The target is an acyl-ACP thioesterase from Bacillota, or possibly one domain of it. Enzymes of this family release fatty acids from acyl carrier protein.

Target sequence: MKNSETKEEYEIEYQNVDYYGEYKYSDLLSKLSNLATKNAIEIGLWNESFNGKYGWVLVKQTVKLKRPLLIGEKLTVSTRAKGERKIQYFRTYDLKVNDEVIGGIYSIWTLIDIEKRRIVRPQKVGISIPECEEYPSFVEKYEPLLDIETKKVQTRKVSYSDIDLNKHMNNARYLEWVMDLLPQEKKQDFFIDEMTMHYLKEIAPKSRVDLYYGQEDDCFKIEFKIDDQTHFVISGRFKEKKV

The binder is a nanobody, numbered sequentially along its chain rather than by an antibody scheme.

Starting sequence: QVQLQESGGGLVQAGGSLTLSCAVSGLNFFNYILGWFRQAPGKEREFVAAIIILLGFEYYTDSVKGRFTISRDNAKNTVFLQMNSLKPEDTAVYYCAAGNDFDGTDPYDADYYNYWGQGTQVTVSS

Computed backbone of the complex, before any changes:
Amino acid sequence: MKNSETKEEYEIEYQNVDYYGEYKYSDLLSKLSNLATKNAIEIGLWNESFNGKYGWVLVKQTVKLKRPLLIGEKLTVSTRAKGERKIQYFRTYDLKVNDEVIGGIYSIWTLIDIEKRRIVRPQKVGISIPECEEYPSFVEKYEPLLDIETKKVQTRKVSYSDIDLNKHMNNARYLEWVMDLLPQEKKQDFFIDEMTMHYLKEIAPKSRVDLYYGQEDDCFKIEFKIDDQTHFVISGRFKEKKV
Amino acid sequence: QVQLQESGGGLVQAGGSLTLSCAVSGLNFFNYILGWFRQAPGKEREFVAAIIILLGFEYYTDSVKGRFTISRDNAKNTVFLQMNSLKPEDTAVYYCAAGNDFDGTDPYDADYYNYWGQGTQVTVSS
Repeated sequence: MKNSETKEEYEIEYQNVDYYGEYKYSDLLSKLSNLATKNAIEIGLWNESFNGKYGWVLVKQTVKLKRPLLIGEKLTVSTRAKGERKIQYFRTYDLKVNDEVIGGIYSIWTLIDIEKRRIVRPQKVGISIPECEEYPSFVEKYEPLLDIETKKVQTRKVSYSDIDLNKHMNNARYLEWVMDLLPQEKKQDFFIDEMTMHYLKEIAPKSRVDLYYGQEDDCFKIEFKIDDQTHFVISGRFKEKKV
Repeated sequence: QVQLQESGGGLVQAGGSLTLSCAVSGLNFFNYILGWFRQAPGKEREFVAAIIILLGFEYYTDSVKGRFTISRDNAKNTVFLQMNSLKPEDTAVYYCAAGNDFDGTDPYDADYYNYWGQGTQVTVSS
């Protein structure tokens, strides 16, 4: 099984940026998901016969950026499978502009039987895991979530636009809600240079989600809870923008 | 060393509630299914509920659906069983168990759990 890299170059466009002309994390994560799917097909982590029966589920990620990405920049995103540990399968992404690495993502996935709602090992369903090769990536590990006390600050209802084909809140939409919750003044003078997240439990349509926020120094933590159960956790660090 | 320590058992009247806790150490929590089994006197140990820690997928035996809820606190490596609307038939020793057999076998099967706690008694009076 060949463990090859897949990459794509594209321009960051008007619809992809926020109030400050900076690339939205939600749009980045959507592109990452598409690229991961393409690579998985190319290297044999997925084939059409498994459609509707088995699926790769994103569980955890760490994102690091050296700077905000801006409207008009040409971004190259590359991805590779990065090995496995038991039921956890790793994937990395590198982000480049003009051949300079400006960030990266380390993600953790697991394979499920969709109908039975069970974890399955790829080998049991005819998927061969590529050999683990050591190669450098900008983010080489999942970083632990920060231990910051949070308090409930908002309740938000899941809307039609939050739900994707899997009939649950889309993983990229979580970042839309995160960015909406952060103080406006933080977005003006700061960006998130590091963040780590865990998708703990799916969020169903029409759910009412309690949003918790806490900040200590330059770091923050956000939790999405339903009936006091945590469904999503993110923590990260604000860094000053350079002029 | 892997250790599973149950707590929260006791005596409760029918219709009442109890919360069981299972503190887990010595294993990589996210690589496991954590489950609750129970054993009444003179009966075989039976499945109650389980959770796949990595994904939050929950499983329940039919007799407890809607009354029991399994949950987790990942920061404390702890699993909980919230037991509501308790019936005398729920009287048993409740065991916490951990397993990592993901080869497509049913999480309801006790044979796929490698580690077991010592148990906590739950007694439901009429």

The site spans several target strands, which carry V59, K60, R85, Q88, T110, I112, R117, R118, I119 and H198, and loops bearing K86, I87, R121, L200 and K201. Every structure and binding effect described here is computed, and none is measured.

Each design alters the parent sequence, meaning the best binder so far, and replaces it only if predicted to be better.

## Design 1: positions 59 and 106

The changes are Y to L at position 59 in CDR2 and D to A at 106 in CDR3. Y59 hydrogen-bonds to the backbone of target R117, and D106 forms a salt bridge with target R118. Relative to the starting sequence, the pair is likely detrimental to binding, and it is dropped. No reliable pose emerges. Neither replacement has a polar side chain, which may explain the loss, but their effects cannot be separated.

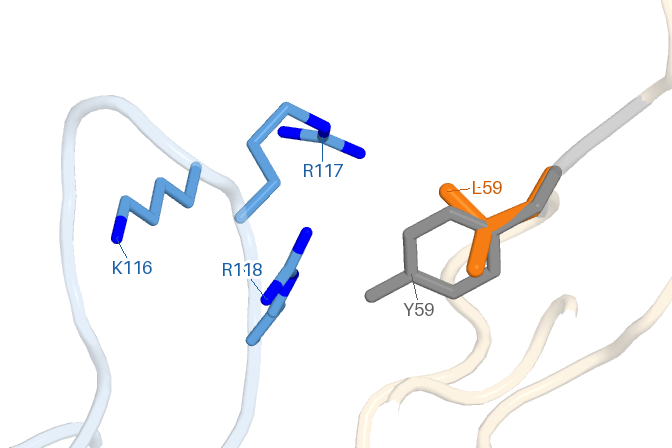
Y to L at position 59, overlaid on the parent's pose near target K116, R117 and R118, with the old side chain gray, the new one orange and target residues blue. Dashes in these pictures mark polar contacts in a single prediction; the text goes by what most predictions agree on, which may be fewer bonds.

## Design 2: positions 57 and 100

F changes to W at position 57 in CDR2, and N to E at 100 in CDR3. F57 rests against target I112 and R117, while N100 grazes target K86. Following these changes, the complex is predicted to be more stable, and this becomes the parent sequence.

The larger W57 ring also reaches R118, and E100 forms a salt bridge with K86. Either gain could offset what disappears elsewhere: the hydrogen bond from binder R72 to target L200, and the salt bridges from binder D103 and D106 to target R121 and R118.

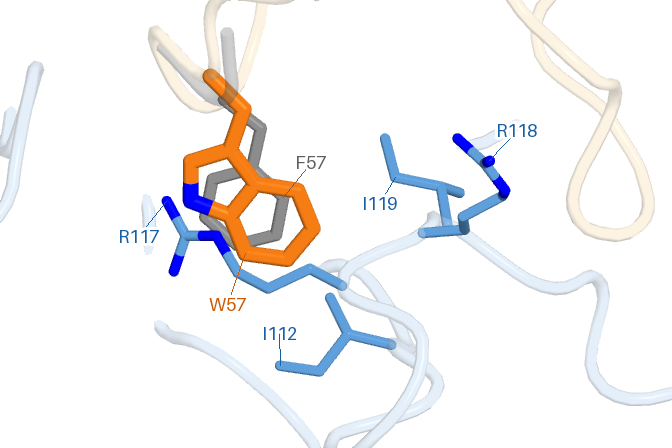
F to W at position 57, beside target I112, R117, R118 and I119.

## Design 3: positions 52 and 101

I changes to M at position 52 in CDR2, and D to Y at 101 in CDR3. I52 lies against target I119, whereas D101 has no consistent partner. The variant's predicted affinity comes out far behind that of the parent sequence, which is retained. The binder cannot be placed with confidence. Flexible methionine or bulky tyrosine may fit poorly, but there are no contacts to test this against.

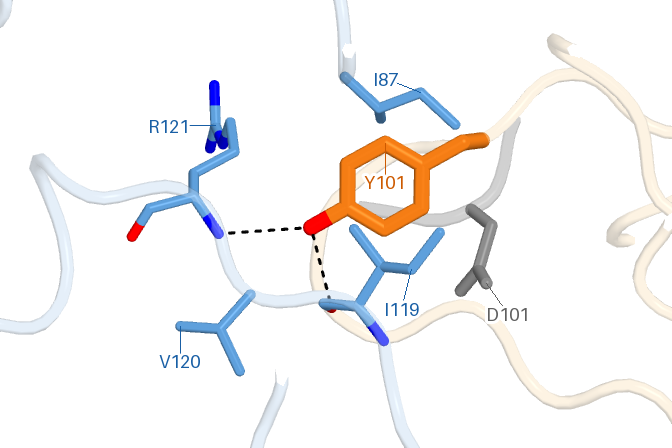
D to Y at position 101, near target I87, I119 and R121.

## Design 4: positions 28, 30, 32 and 52

CDR1 takes N to G at position 28, F to Y at 30 and Y to F at 32, alongside I to N at 52. N28 brushes target R85 and Q88, and Y32 brushes target K86. F30 sits against target K60 and H198, and I52 against target I119. Predicted affinity stands far below that of the parent sequence, and the changes are discarded. The pose is uncertain. Polar asparagine beside hydrophobic I119 is one plausible cause among several.

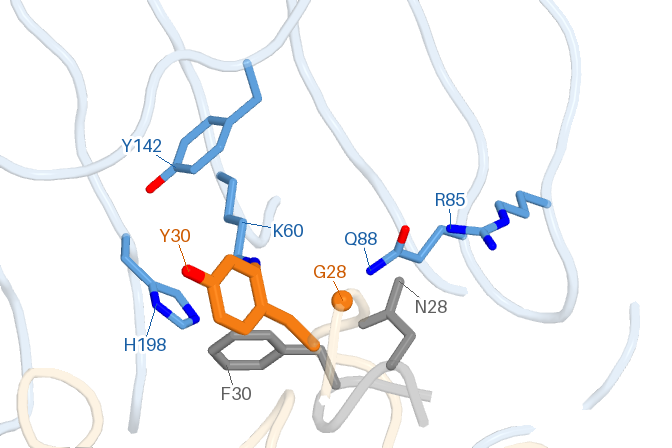
F to Y at position 30 and N to G at 28, near target K60, R85, Q88 and H198.

## Design 5: position 31

N changes to D at position 31 in CDR1, where it touches target K86 and hydrogen-bonds to target Q88. This change is likely beneficial for binding and enters the parent sequence.

D31 keeps those contacts and adds a salt bridge with target R85. Binder Y32 gains a hydrogen bond to K86, and binder D103 pairs with target R121 again. Aspartate is nearly the same shape as asparagine, so the benefit probably comes from placing negative charge beside a basic patch.

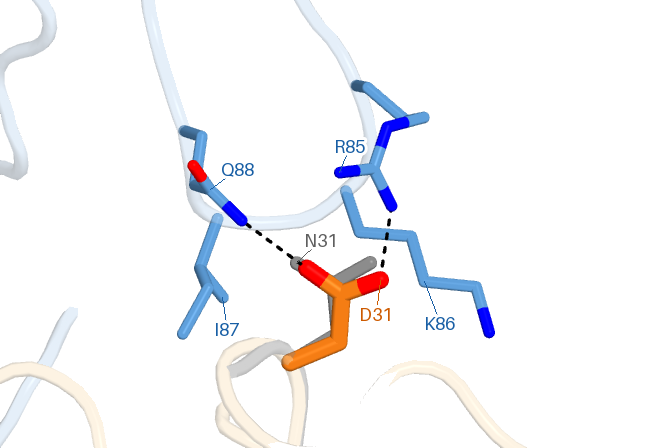
N to D at position 31, beside target R85, K86 and Q88.

## Design 6: positions 52, 101, 102 and 105

I changes to L at position 52, with D to V at 101, F to L at 102 and T to D at 105 in CDR3. I52 meets target I119, D101 lacks a steady partner, F102 covers target I87 and I119, and T105 has a backbone hydrogen bond to target R118. The resulting complex is computed to be more stable, and all the changes carry forward.

V101 takes over the contact with I87 and I119, while L102 only skims target R121. L52 and D105 preserve their predecessors' contacts. Elsewhere, binder L54 gains contact with I119, binder R72 regains its bond to target L200, and binder D31 exchanges its hydrogen bond to target Q88 for a salt bridge with target K86. Valine plausibly suits the paired isoleucines, though its contribution is not isolated.

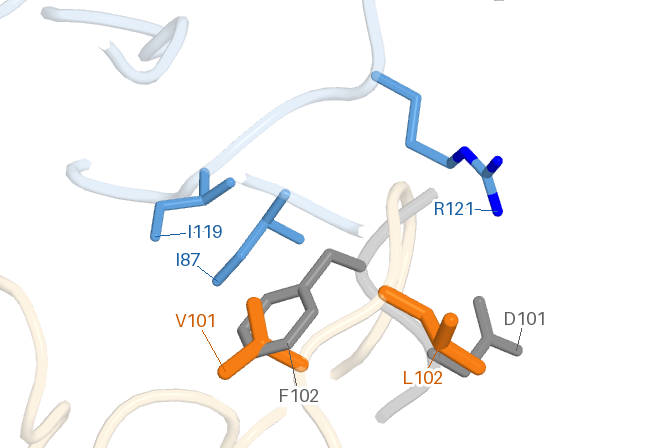
F to L at position 102 and D to V at 101, near target I87, I119 and R121.

## Design 7: position 55

L changes to F at position 55 in CDR2, where it nestles against target T110 and I119. The variant's predicted affinity falls far behind that of the parent sequence, so leucine stays. No dependable pose is found. Since both side chains are hydrophobic, the likely problem is shape: a rigid ring may not fit against these strands.

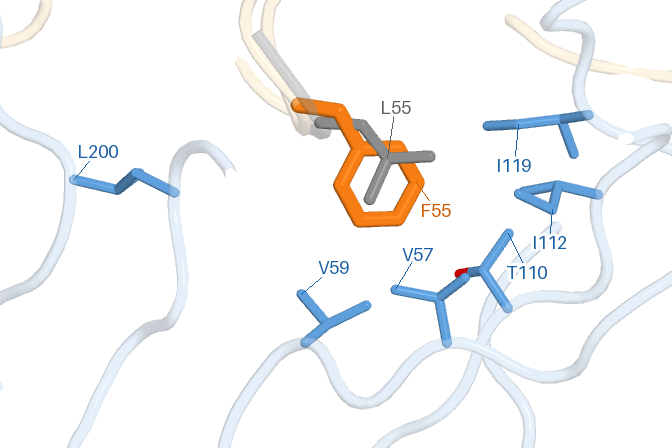
L to F at position 55, among target V57, V59, T110 and I119.

## Design 8: positions 31, 55 and 106

The changes are D to G at position 31, L to F at 55 and D to E at 106. D31 pairs with target R85 and K86, L55 contacts target T110 and I119, and D106 is again bridged to target R118. Expected affinity stands far below that of the parent sequence, which remains in place. The model settles on no clear arrangement. F55 alone is enough for such a drop, so little can be concluded about the other changes.

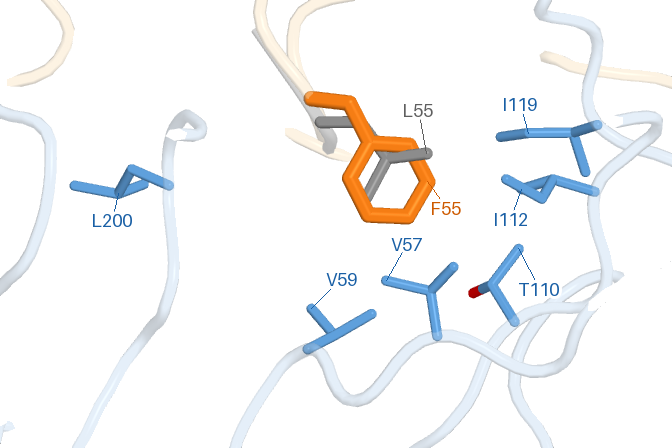
L to F at position 55 in this design, near target T110, I112 and I119.

## Design 9: positions 31, 59, 102 and 103

The changes are D to Q at position 31, Y to Q at 59, L to Q at 102 and D to Y at 103. D31 bridges to target R85 and K86, Y59 bonds to the backbone of target R117, and L102 and D103 lightly touch target R121. The set is likely very detrimental to binding and is rejected. Its pose is unresolved. Removing acidic groups from a binder facing a basic surface may contribute, as may losing Y59.

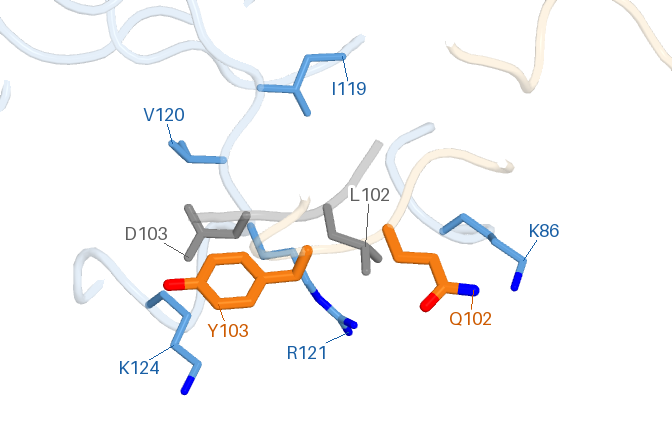
D to Y at position 103 and L to Q at 102, near target K86, I119, R121 and K124.

## Design 10: positions 101 and 102

V changes to D at position 101, and L to G at 102. V101 lies against target I87 and I119, and L102 grazes target R121. Following these changes, the modelled complex is less stable, and the parent sequence is kept.

Both new residues form backbone hydrogen bonds with R121, and D101 still touches I119, but its position loses I87. Binder D31 trades its salt bridge with target K86 for a hydrogen bond to target Q88. The added polar bonds apparently do not repay the loss of hydrophobic side chains.

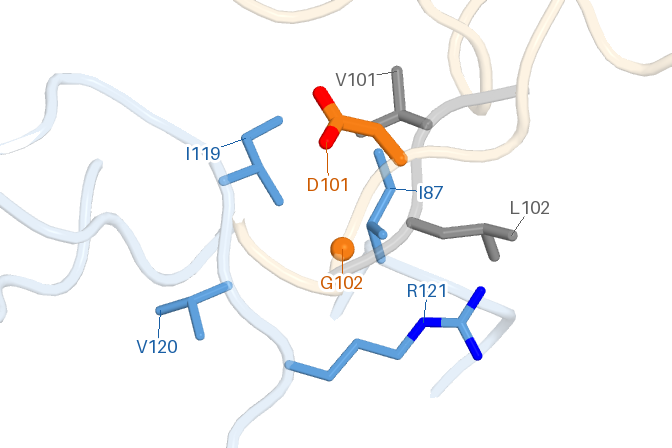
L to G at position 102 and V to D at 101, near target I87, I119 and R121.

## Design 11: positions 31, 55 and 107

D changes to E at position 31, L to I at 55 and P to Y at 107 in CDR3. D31 pairs with target R85 and K86, L55 meets target T110 and I119, and P107 brushes target R118. Predicted affinity comes out about even with that of the parent sequence, so nothing is adopted.

E31 preserves the salt bridges, while I55 keeps I119 but loses T110. Y107 leans on R118 and hydrogen-bonds to the I119 backbone. These conservative changes at 31 and 55 seem tolerated, although gains at 107 could mask a cost.

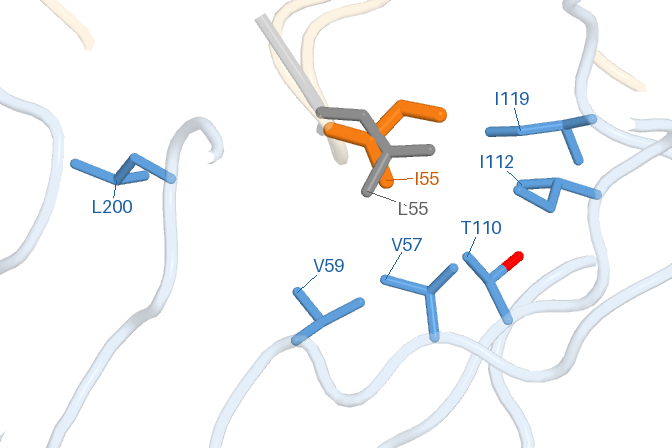
L to I at position 55, among target V57, V59, T110 and I119.

## Design 12: position 58

E changes to R at position 58 in CDR2, where it forms a salt bridge with target K201. Predicted affinity stands far below that of the parent sequence, so glutamate stays. R58 finds a hydrogen bond to target Q229 but brings positive charge close to K201. Turning attraction into repulsion probably outweighs the new bond.

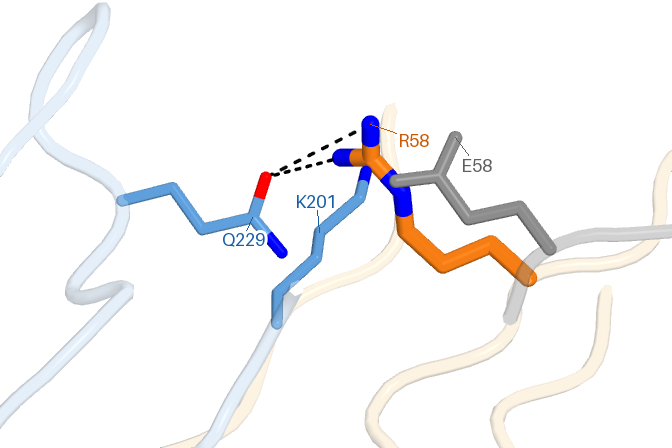
E to R at position 58, near target K201 and Q229.

## Design 13: positions 56 and 108

G changes to A at position 56 in CDR2, and Y to V at 108 in CDR3. G56 has slight contact with target L200 and K201, as Y108 does with target R118. The pair is likely detrimental to binding and is set aside.

A56 presses against K201, V108 has no lasting contact, and binder L54 loses target I119. Glycine permits backbone angles that alanine disfavors, so CDR2 may shift, but the change at 108 could also be responsible.

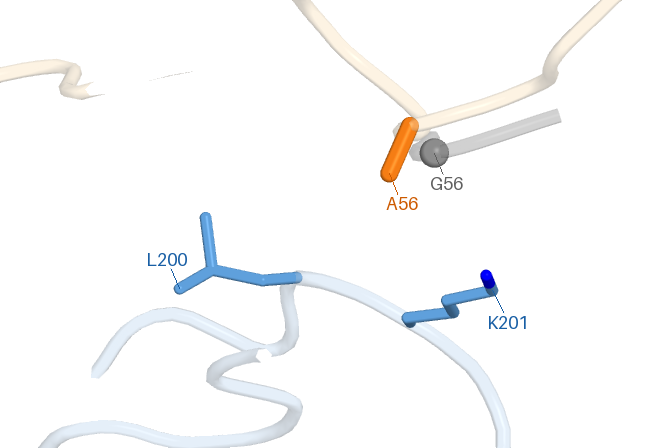
G to A at position 56, beside target L200 and K201.

## Design 14: positions 57, 100, 102 and 103

The changes are W to R at position 57, E to R at 100, L to I at 102 and D to S at 103. W57 covers target I112, R117 and R118, E100 pairs with target K86, and L102 and D103 skim target R121. The complex is predicted to be much less stable, leaving the parent sequence unchanged. No trustworthy pose results. Repulsion is a reasonable inference, since each new arginine replaces a residue that faces basic side chains.

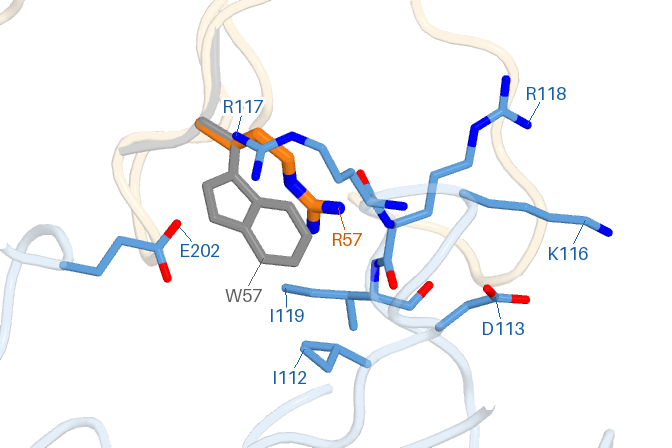
W to R at position 57, overlaid on the parent's pose near target I112, R117 and R118.

## Design 15: positions 52, 103, 106 and 108

The changes are L to N at position 52, D to S at 103, D to N at 106 and Y to R at 108. L52 contacts target I119, and D103 grazes target R121. D106 forms a salt bridge with target R118, which Y108 brushes. Computed affinity comes out behind that of the parent sequence, and the set is dropped.

N52 scarcely reaches I119, binder L54 loses it, and the other new residues have no steady partners. Poorer hydrophobic cover or a more positive CDR3 could account for the decline.

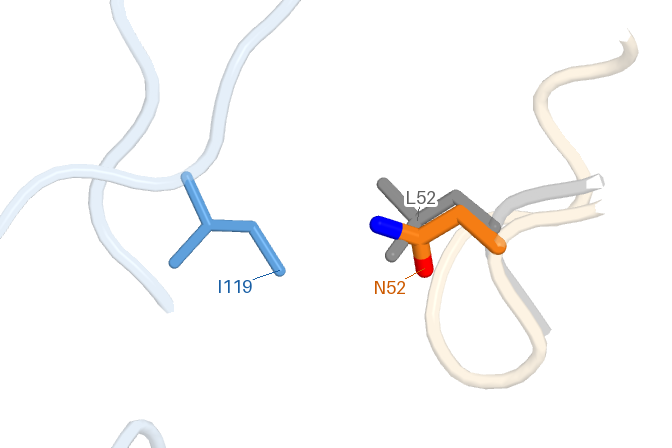
L to N at position 52, beside target I119.

## Design 16: positions 30, 34 and 106

F changes to E at position 30 and L to I at 34, both in CDR1, with D to N at 106. F30 rests on target H198, L34 has no regular target contact, and D106 pairs with target R118. Predicted affinity stands above that of the parent sequence, and this design replaces it.

E30 forms a salt bridge with target K60, and binder R72 settles against target L200. I34 remains out of contact, and N106 only grazes R118. The new charge pair is the most evident explanation, though it is not tested alone. The salt bridge at 106 appears dispensable here.

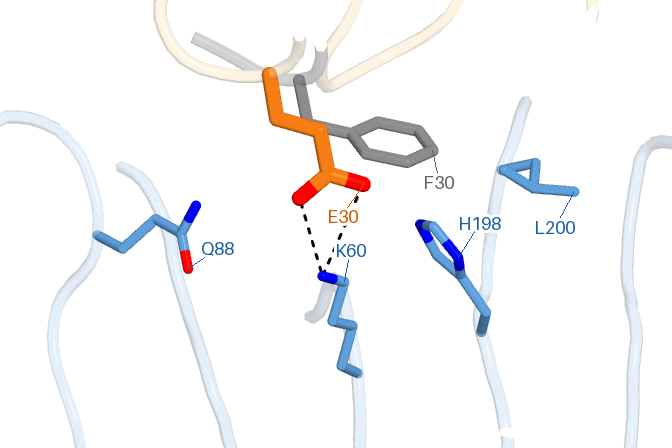
F to E at position 30, near target K60, Q88, H198 and L200.

## Design 17: positions 56, 105 and 107

G changes to R at position 56, D to T at 105 and P to R at 107. G56 skims target L200 and K201, D105 has a backbone hydrogen bond to target R118, and P107 now lies against R118. Together the changes are likely very detrimental to binding, and none is kept.

R56 contacts L200, while binder R72 loses its hold there and binder L54 loses target I119. T105 and R107 make only glancing contacts around R118. Crowding at 56 and added positive charge are both plausible causes.

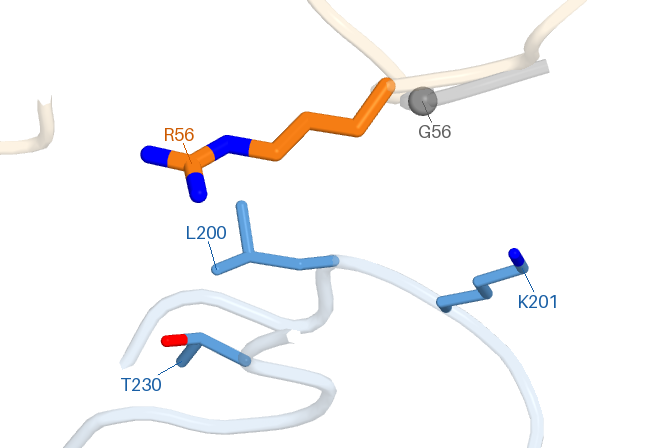
G to R at position 56, near target L200, K201 and T230.

## What the target favors

Design 16 is the best overall, with a confidently modelled interface and predicted binding far better than that of the starting sequence. It accumulates the changes from designs 2, 5, 6 and 16.

Final sequence: QVQLQESGGGLVQAGGSLTLSCAVSGLNFEDYIIGWFRQAPGKEREFVAAILILLGWEYYTDSVKGRFTISRDNAKNTVFLQMNSLKPEDTAVYYCAAGEVLDGDNPYDADYYNYWGQGTQVTVSS

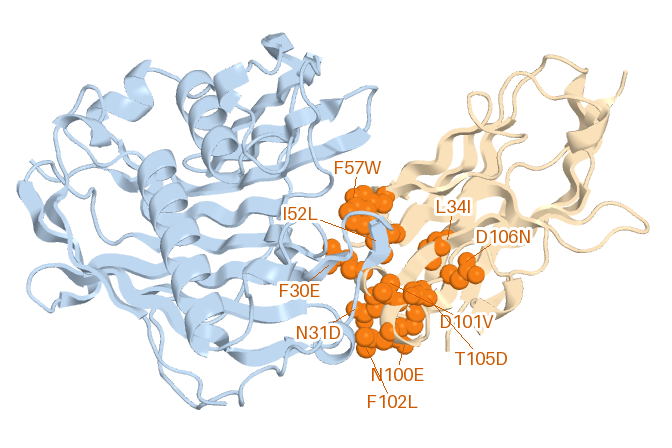
The final complex, with the target pale blue, the binder pale orange and side chains that differ from the start shown as orange spheres.

The predictions favor a hydrophobic center built around target I119. Binder L52, L54, L55 and V101 all meet it, with L54 extending to target V59 and T110, and V101 and L102 reaching target I87. Aliphatic side chains suit this center, while the broad ring of binder W57 spans neighboring target I112, R117 and R118.

Around it, the predictions favor acidic binder residues: E30 for target K60, D31 for R85 and K86, E58 for K201, and E100 for K86. Single changes support this at positions 31 and 58. Hydrogen bonds complete the interface, from binder Y59 and R72 to the backbones of target R117 and L200, and through a backbone bond between binder D105 and target R118.

The clearest things to avoid are phenylalanine at binder position 55 and arginine at 58. Designs with several changes also argue, less directly, against a polar residue at 52, anything larger than glycine at 56, replacing Y59, and adding positive charge opposite the target's lysines and arginines.